Client: What is the target?

Consultant: The RNA-binding domain of a DbpA-type protein from Eubacteriales. The site is a helical face with exposed aliphatic side chains, bordered by positively charged loops.

Client: Here is the target sequence: MHSEVTRIYLNAGKKKKIRIIDIVGTFSNIKGINNEDIGVIEVHDLYSYVDVLNYKGEKFLKDYNQINIKKKLVKVRRDNKI

And the starting antibody Fv: VH: QVQLVQSGAEVKKPGSSVKVSCKASGGSSKRNFMSWVRQAPGQGLEWMGWILLNGRITNYAQKFQGRVIITADESSNTAYMELNSLKSEDTAVYYCAKLIFFYDSDSPGSFIGLANIWGQGTMVTVSS VL: DIVLTQTPLSLPVSLGDQASISCRSSQSLLDDDGTTYLHWYLQKPGQSPKLLIYKASNRFSGVPDRFSGSGSGTDFTLKISRVEAEDLGVYFCSQDLRDDSNTFGAGTKLELK

Predicted starting complex, target first:
């Protein structure tokens, strides 16, 4: 049920000029999340993934369904492989 | 205050490799990025790549993809840049630079990460 | 890659002159929300580069107000209202719009006539 690693889907990518450094900057500023808790990041044209480590991803998803990245409201959810 | 101290100058033969170190001392940061930039004699600056000092995230300039390896040792707060298959046109001063992040209060969640603290530079000379 | 073209490459001045340096980008550096990813650095002789202006027009902490940046999209200008001896050196514009395409202009050398 609780995974050490949670892959988070972001509904923004290269077409919204999202950079890896923007994702790291945003997530590491969230209370309880440090650099050590940020894993693999993939930025695609329309979406991105970020892995949140150390069992902190599920707590993040309980508190957030969207975040601001570069002045853009970005929806967040657990990666859905449907 | 954060200081960046780089390894000393190197003279290399074509075809060899060089590994330059950059140790950060003082301060700590949630966003501890290190960028590598070089400057050939009489020329401008050329970005090579950056690494998050936890070692998990790297990003390379397209020109150097496949020839550069940027790594970090979290325990010693040291970044490394290794450039392989050296050629005479790789003769340059190699800088590390620590990124700083600016919070823009007018734009929630907006950060600007820019190189602002630079090492002293490491001269690498590639000659026969 | 995004190419930044600086003009002039050399700018001879007398102390007290106004100086103006241009940077033109091959692609727009403007984000949808109005953020511009164009920055200016000064490299004094024998020193590493130092940040002057970020996001086209914002002075970094400690930078005198005689420095100003302007422009958006593809055309940018750095102005020095009254050149002082400490301002001599090479000025670079830079952009970091994309993760793998950070680039610098070739530089403008500000030097005494």
């Amino acid at each position: 049920m609780h995974s050490e690693v949670t892959r988070i889907y972001l509904n923004a990518g290269k077409k919204k000029k999202i950079r890896i450094i923007d994702i790291v900057g945003t997530f590491s500023n969230i209370k309880g999340i440090n650099n050590e808790d940020i894993g693999v990041i993939e930025v695609h044209d329309l979406y991105s993934y970020v892995d949140v480590l150390n069992y902190k991803g599920e707590k993040f998803l309980k508190d957030y369904n969207q975040i601001n990245i570069k002045k853009k409201l970005v929806k967040v959810r657990r990666d859905n492989k449907i | 205050q954060v200081q960046l101290v780089q390894s000393g100058a190197e003279v290399k033969k074509p075809g060899s490799s060089v590994k330059v170190s950059c140790k950060a001392s003082g301060g700590s940061s949630k966003r501890n990025f290190m960028s590598w930039v070089r400057q050939a004699p009489g020329q401008g600056l050329e970005w090579m790549g950056w690494i998050l000092l936890n070692g998990r995230i790297t990003n390379y300039a397209q020109k150097f993809q496949g020839r550069v390896i940027i790594t970090a040792d979290e325990s010693s707060n040291t970044a490394y840049m290794e450039l392989n298959s050296l050629k005479s046109e790789d003769t340059a001063v190699y800088y590390c630079a620590k990124l700083i992040f600016f919070y823009d209060s007018d734009s929630p969640g907006s950060f600007i990460g820019l190189a602002n603290i630079w090492g002293q530079g490491t001269m690498v000379t590639v000659s026969s | 890659d995004i190419v930044l073209t600086q003009t002039p490459l050399s700018l001879p001045v007398s102390l007290g002159d106004q100086a103006s340096i241009s940077c033109r980008s091959s692609q727009s550096l403007l984000d949808d929300d109005g953020t511009t990813y164009l920055h200016w650095y000064l490299q004094k002789p024998g020193q590493s580069p130092k940040l002057l202006i970020y996001k086209a027009s914002n002075r970094f902490s400690g930078v005198p107000d005689r420095f100003s940046g302007s422009g958006s999209g593809t055309d940018f200008t750095l102005k020095i209202s009254r050149v002082e001896a400490e301002d001599l050196g090479v000025y670079f514009c830079s952009q970091d719009l994309r993760d793998d395409s950070n680039t610098f202009g070739a530089g403008t050398k500000l030097e005494l006539k």

Consultant: Every structure and outcome here is a model's prediction, untested by experiment. Numbering is sequential along each chain. Antibody residues carry VH or VL; unlabelled residues are the target's.

Client: The first mutant combines VH Ser29→Asp, VH Leu52→Asp and VL Asp33→Ala. What do the original residues touch?

Consultant: VH Ser29 grazes Asn35, VH Leu52 rests against it, and VL Asp33 lies against Lys71. Predicted binding is unchanged. Neither new aspartate holds a contact, while VL Ala33 keeps touching Lys71 and adds a backbone hydrogen bond, so gains and losses may cancel. The starting design remains the incumbent, our best so far.

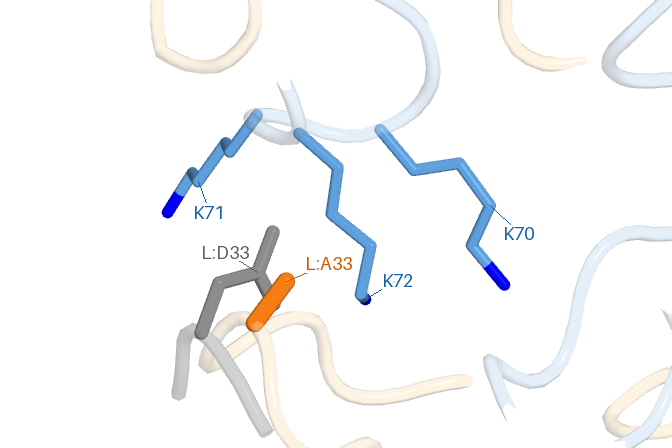
VL Asp33→Ala near Lys70, Lys71 and Lys72, with the old side chain gray, the new one orange and target residues blue. The close-ups each come from a single predicted structure, whose polar contacts are dashed; a bond that most other predictions lack is treated as absent in the text.

Client: What about VH Phe111→Gln, in CDR-H3?

Consultant: The ring covers Gly25, Thr26 and Asn29 on the helix. This mutant scores level with the incumbent. Glutamine stays against Gly25 and hydrogen-bonds to it and Ser28, so polar contacts seem able to replace the ring's.

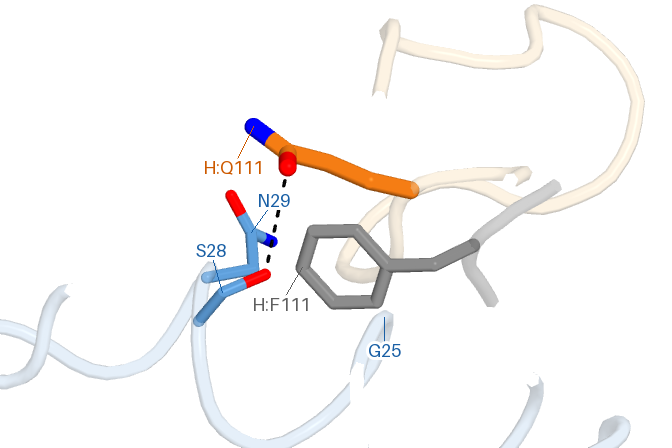
VH Phe111→Gln beside Gly25, Ser28 and Asn29, with the old binder overlaid on the new pose.

Client: And VL Tyr37→Lys?

Consultant: That CDR-L1 tyrosine leans on Arg19 and Lys70, hydrogen-bonding to the latter. The edit is computed to be neutral. Lysine brings positive charge close to both, but a new salt bridge from VL Asp32 to Lys17 may compensate.

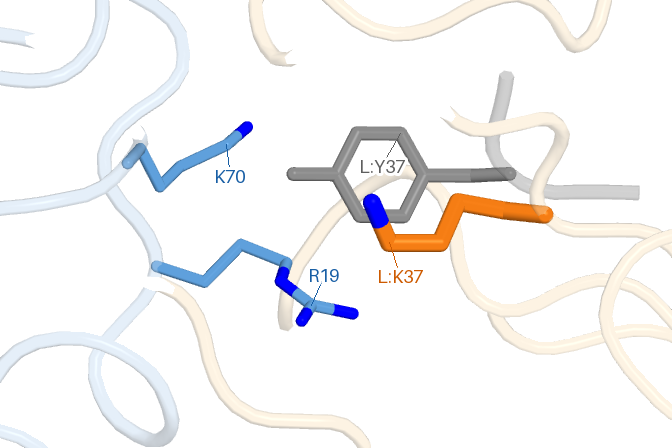
VL Tyr37→Lys with Arg19 and Lys70.

Client: How does VH Arg31→Met fare?

Consultant: In CDR-H1, the arginine touches Ser28 and hydrogen-bonds to Asn29. Predicted binding holds steady. Methionine loses that bond but lies along Val24 and Ser28, suggesting that a long, flexible chain can serve without the charge.

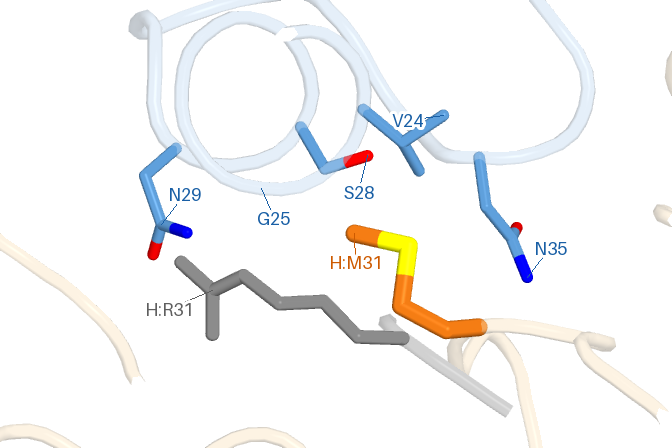
VH Arg31→Met near Val24, Ser28 and Asn29.

Client: Suppose we combine VH Arg56→Pro, VL Thr35→Ala and VL Asp96→Ser?

Consultant: VH Arg56 bonds to the Glu36 backbone and touches the target's Leu53, VL Thr35 brushes Lys71, and VL Asp96 salt-bridges Arg19. No change in affinity is expected. Proline only skims Asn35 and Ile38, alanine loses contact, and serine keeps just a backbone bond to Arg19. VL Leu97 now meets Lys17, perhaps offsetting the losses.

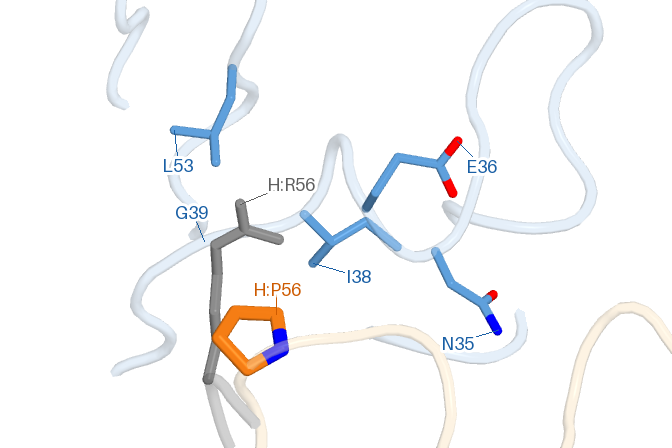
VH Arg56→Pro near Asn35, Glu36, Ile38 and the target's Leu53.

Client: What of VL Tyr37→Ile, replacing the ring against Arg19 and Lys70?

Consultant: It is expected to hurt. Isoleucine makes no lasting target contact, probably because it is too short to reach those side chains. The incumbent keeps its tyrosine.

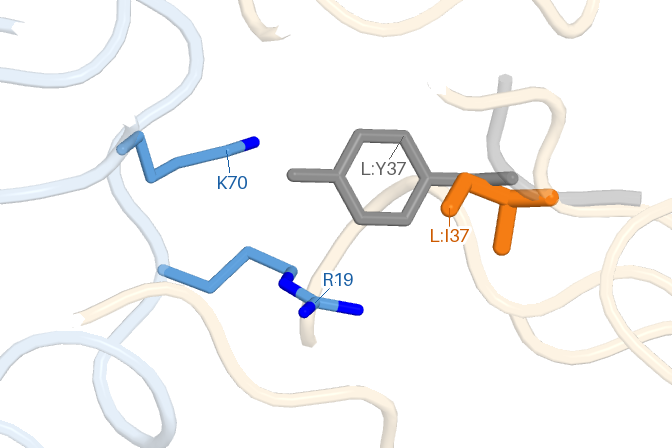
VL Tyr37→Ile with Arg19 and Lys70.

Client: Next is VH Leu99→Phe.

Consultant: This CDR-H3 leucine only just reaches Ile21. Predicted binding is unchanged. Phenylalanine settles against Ile21, but hydrogen bonds to Glu36 and Lys71 disappear elsewhere, possibly cancelling the gain.

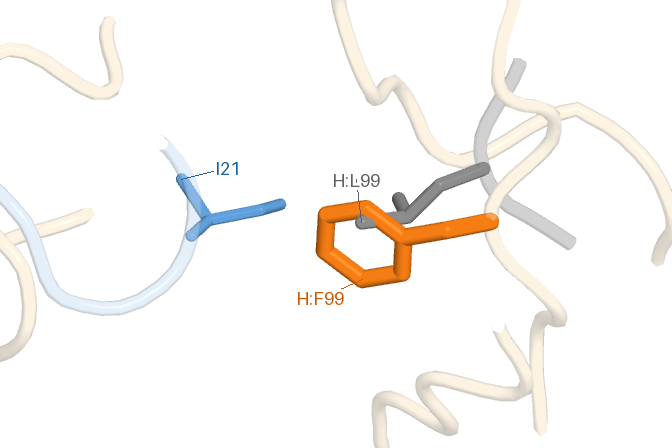
VH Leu99→Phe beside Ile21.

Client: And VH Asn54→Arg, in CDR-H2?

Consultant: The asparagine hydrogen-bonds to the Asn35 backbone. The edit is expected to enhance affinity, and this mutant becomes the incumbent. VH Arg54 bonds backbone to backbone with Glu36, VH Leu53 gains a backbone bond to Asn35, and VH Leu52 reaches Val24. The loop seems better seated; no salt bridge from the arginine appears.

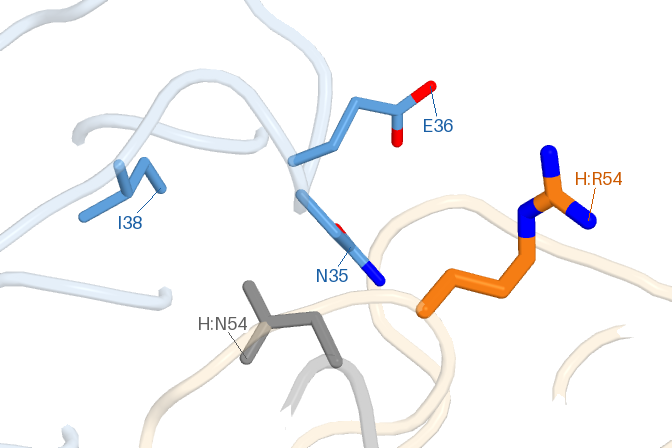
VH Asn54→Arg near Asn35, Glu36 and Ile38.

Client: What does VL Asn58→Glu do?

Consultant: That CDR-L2 asparagine has no stable target contact, and the mutant scores alongside the incumbent. Glutamate makes none either, presumably lying too far from the target's lysines to matter.

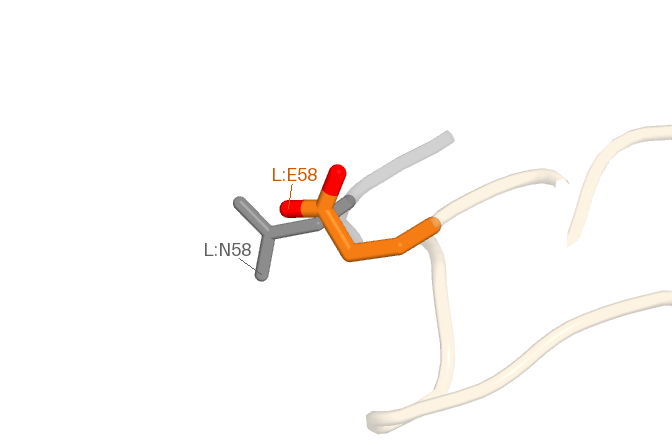
VL Asn58→Glu, with no target residue close enough to draw.

Client: How about VH Phe102→Pro?

Consultant: This phenylalanine sits in CDR-H3 without engaging the target. The edit is computed to be neutral. Proline also stays clear, and the loop apparently tolerates its rigidity.

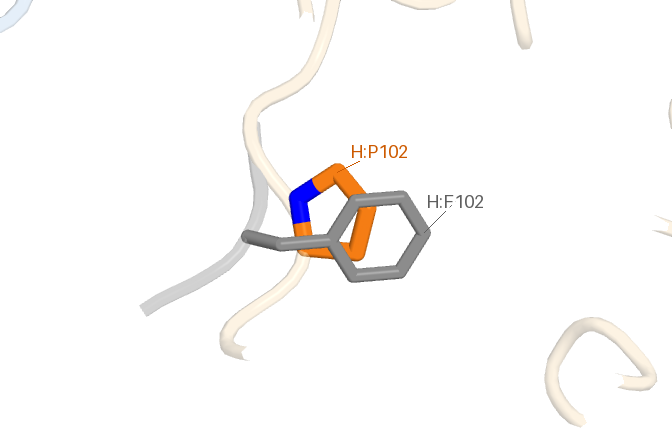
VH Phe102→Pro, with no target residue in drawing range.

Client: Then VL Arg98→Lys, in CDR-L3?

Consultant: The arginine holds its positive charge near Lys17. Predicted binding is improved, so the edit is carried forward. Lysine rests against Lys17, VL Asp31 gains a salt bridge there, VL Leu97 bonds to Lys70, and VH Tyr103 to Asn29, although VL Tyr37 and VL Asp99 lose hydrogen bonds. Since the charge is unchanged, a better fit is the likelier explanation.

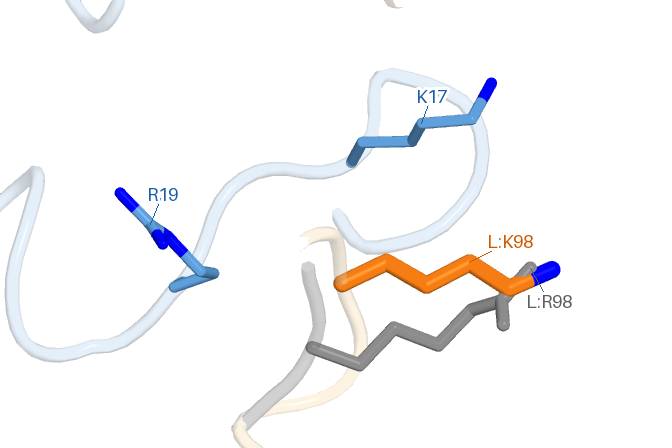
VL Arg98→Lys beside Lys17 and Arg19.

Client: What happens with VL Tyr37→His?

Consultant: In this incumbent the tyrosine still lies against Arg19 and Lys70. The edit is expected to reduce affinity sharply. Histidine scarcely reaches Arg19, and VL Asp31 lets go of Lys17. Length may matter here, since both shorter replacements fare worse while the long lysine was tolerated in the starting design.

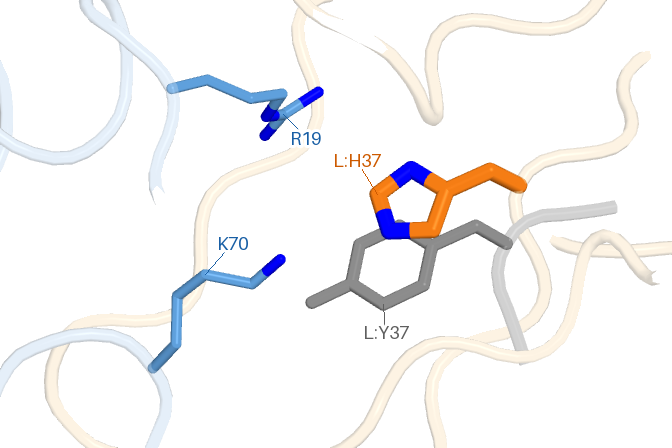
VL Tyr37→His with Arg19 and Lys70.

Client: Consider VH Arg31→Asn, VH Leu53→Ser and VH Tyr103→Glu together.

Consultant: VH Arg31 and VH Tyr103 hydrogen-bond to Asn29, and the VH Leu53 backbone to Asn35. The mutant scores far below the incumbent. The pose shifts, asparagine merely brushes Asn35, and the other new residues lose contact. Releasing Asn29 and Asn35 together may unseat the antibody, but no single edit can be blamed.

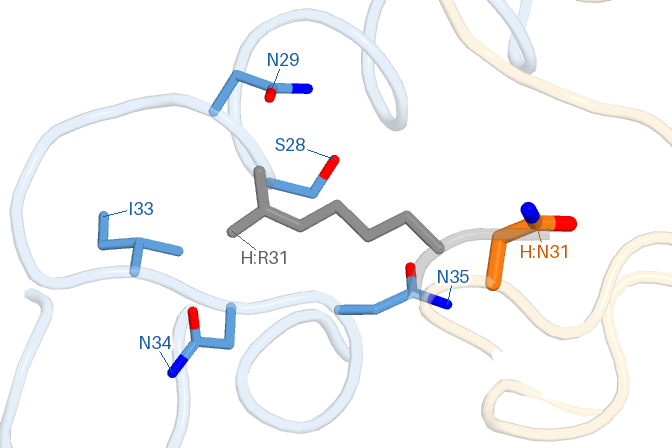
VH Arg31→Asn near Ser28, Asn29 and Asn35.

Client: And VH Phe101→Leu?

Consultant: That ring touched Ile21 at the start but has no steady partner in the incumbent. Predicted binding stays about the same. Leucine regains Ile21 while VH Tyr103 loses its bond to Asn29, plausibly an even trade.

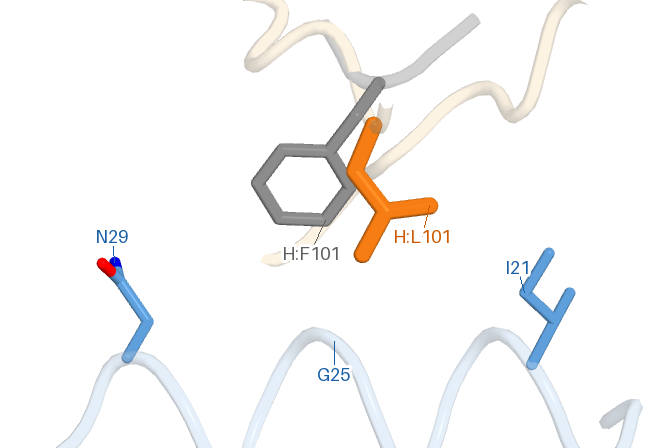
VH Phe101→Leu near Ile21, Gly25 and Asn29.

Client: What about VH Arg31→Ile, at the residue bonded to Asn29?

Consultant: This is computed to be unfavorable. Isoleucine finds no steady contact, and both VH Trp50 against Ile21 and the VH Leu53 bond to Asn35 are lost. Given methionine's earlier result, a short, branched chain seems more at fault than the missing charge.

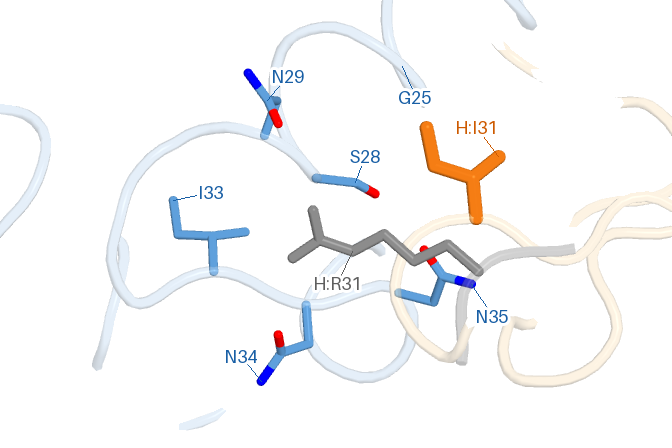
VH Arg31→Ile near Ser28, Asn29 and Asn35.

Client: How does VH Asp104→Ser compare?

Consultant: The aspartate forms a salt bridge from CDR-H3 to Lys71. The mutant scores even with the incumbent. Serine makes no contact, so that bridge probably contributes little, as is common for exposed ion pairs.

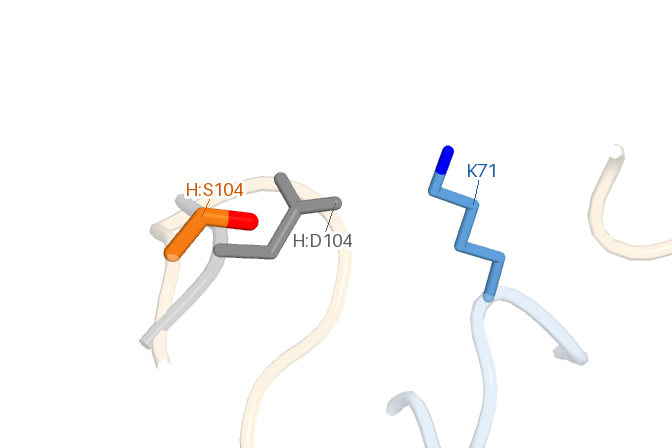
VH Asp104→Ser beside Lys71.

Client: Now take VH Ile57→Val, VH Phe102→Pro and VH Tyr103→Glu.

Consultant: VH Ile57 touches Val24 and Ile38, VH Phe102 is unengaged, and VH Tyr103 lies against Asn29 and bonds to it. The combination is expected to help and becomes the incumbent. Valine keeps both hydrophobic contacts and adds Ile41, while proline and glutamate stay off the target. A snugger fit for valine is plausible, or glutamate may suit the target's positive charge. Proline alone was neutral earlier, and neither other edit is isolated, so the credit stays uncertain.

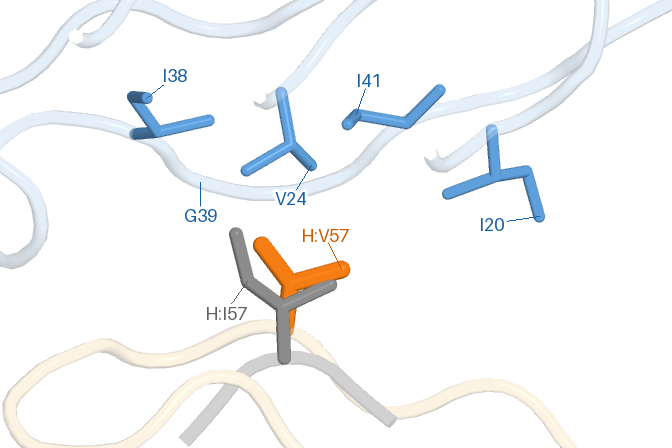
VH Ile57→Val among Val24, Ile38 and Ile41.

Client: And VH Asp104→Ser on this incumbent?

Consultant: Here the aspartate has no regular target partner. Predicted binding is unchanged. Serine has none either, so there seems little to lose or gain.

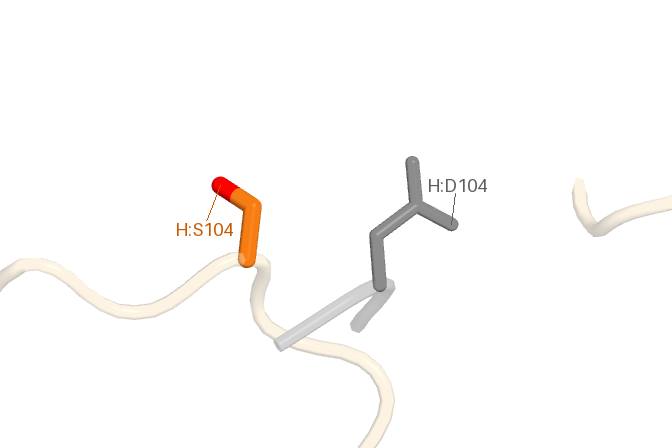
VH Asp104→Ser, with no target residue near enough to show.

Client: Which design is best overall?

Consultant: The one carrying VH Asn54→Arg, VH Ile57→Val, VH Phe102→Pro, VH Tyr103→Glu and VL Arg98→Lys. It scores far above the start, with a confidently predicted interface.

Its sequence is: VH: QVQLVQSGAEVKKPGSSVKVSCKASGGSSKRNFMSWVRQAPGQGLEWMGWILLRGRVTNYAQKFQGRVIITADESSNTAYMELNSLKSEDTAVYYCAKLIFPEDSDSPGSFIGLANIWGQGTMVTVSS VL: DIVLTQTPLSLPVSLGDQASISCRSSQSLLDDDGTTYLHWYLQKPGQSPKLLIYKASNRFSGVPDRFSGSGSGTDFTLKISRVEAEDLGVYFCSQDLKDDSNTFGAGTKLELK

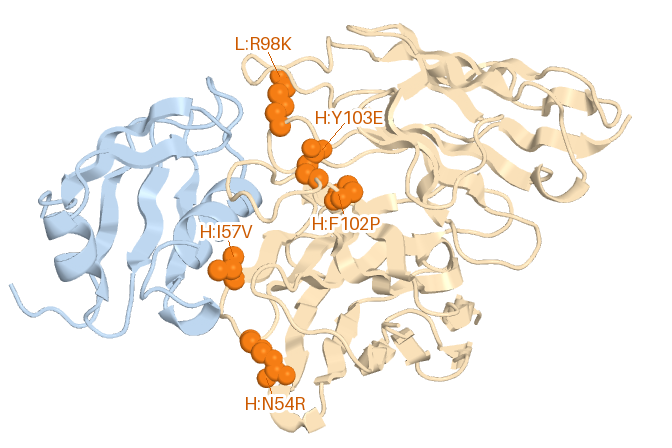
The final complex, with the target pale blue, the binder pale orange and side chains that differ from the start as orange spheres.

Client: So what does this target want from a binder?

Consultant: The predictions favor hydrophobic cover for Ile20, Ile21, Val24, Ile38 and Ile41, supplied by aromatic VH Phe33 and VH Trp50 and aliphatic VH Leu52 and VH Val57. Beside that patch, they favor hydrogen bonds to Asn35 and Glu36, largely through the CDR-H2 backbone, with arginine preferred over asparagine at VH 54. VH Phe111 covers Gly25 and Thr26, though glutamine is tolerated there.

On the positive side of the site, the modelled interface pairs VL Asp31 with Lys17, Lys70 and Lys72, and VL Asp96 with Arg19. The predictions favor lysine over arginine at VL 98, and long side chains at VL 37 and VH 31, where tyrosine and arginine are retained. They disfavor isoleucine at either position, histidine at VL 37, and probably giving up the bonds to Asn29 and Asn35 together. Extra contact with Ile21 from CDR-H3, or an acid far from the site, brings no predicted gain.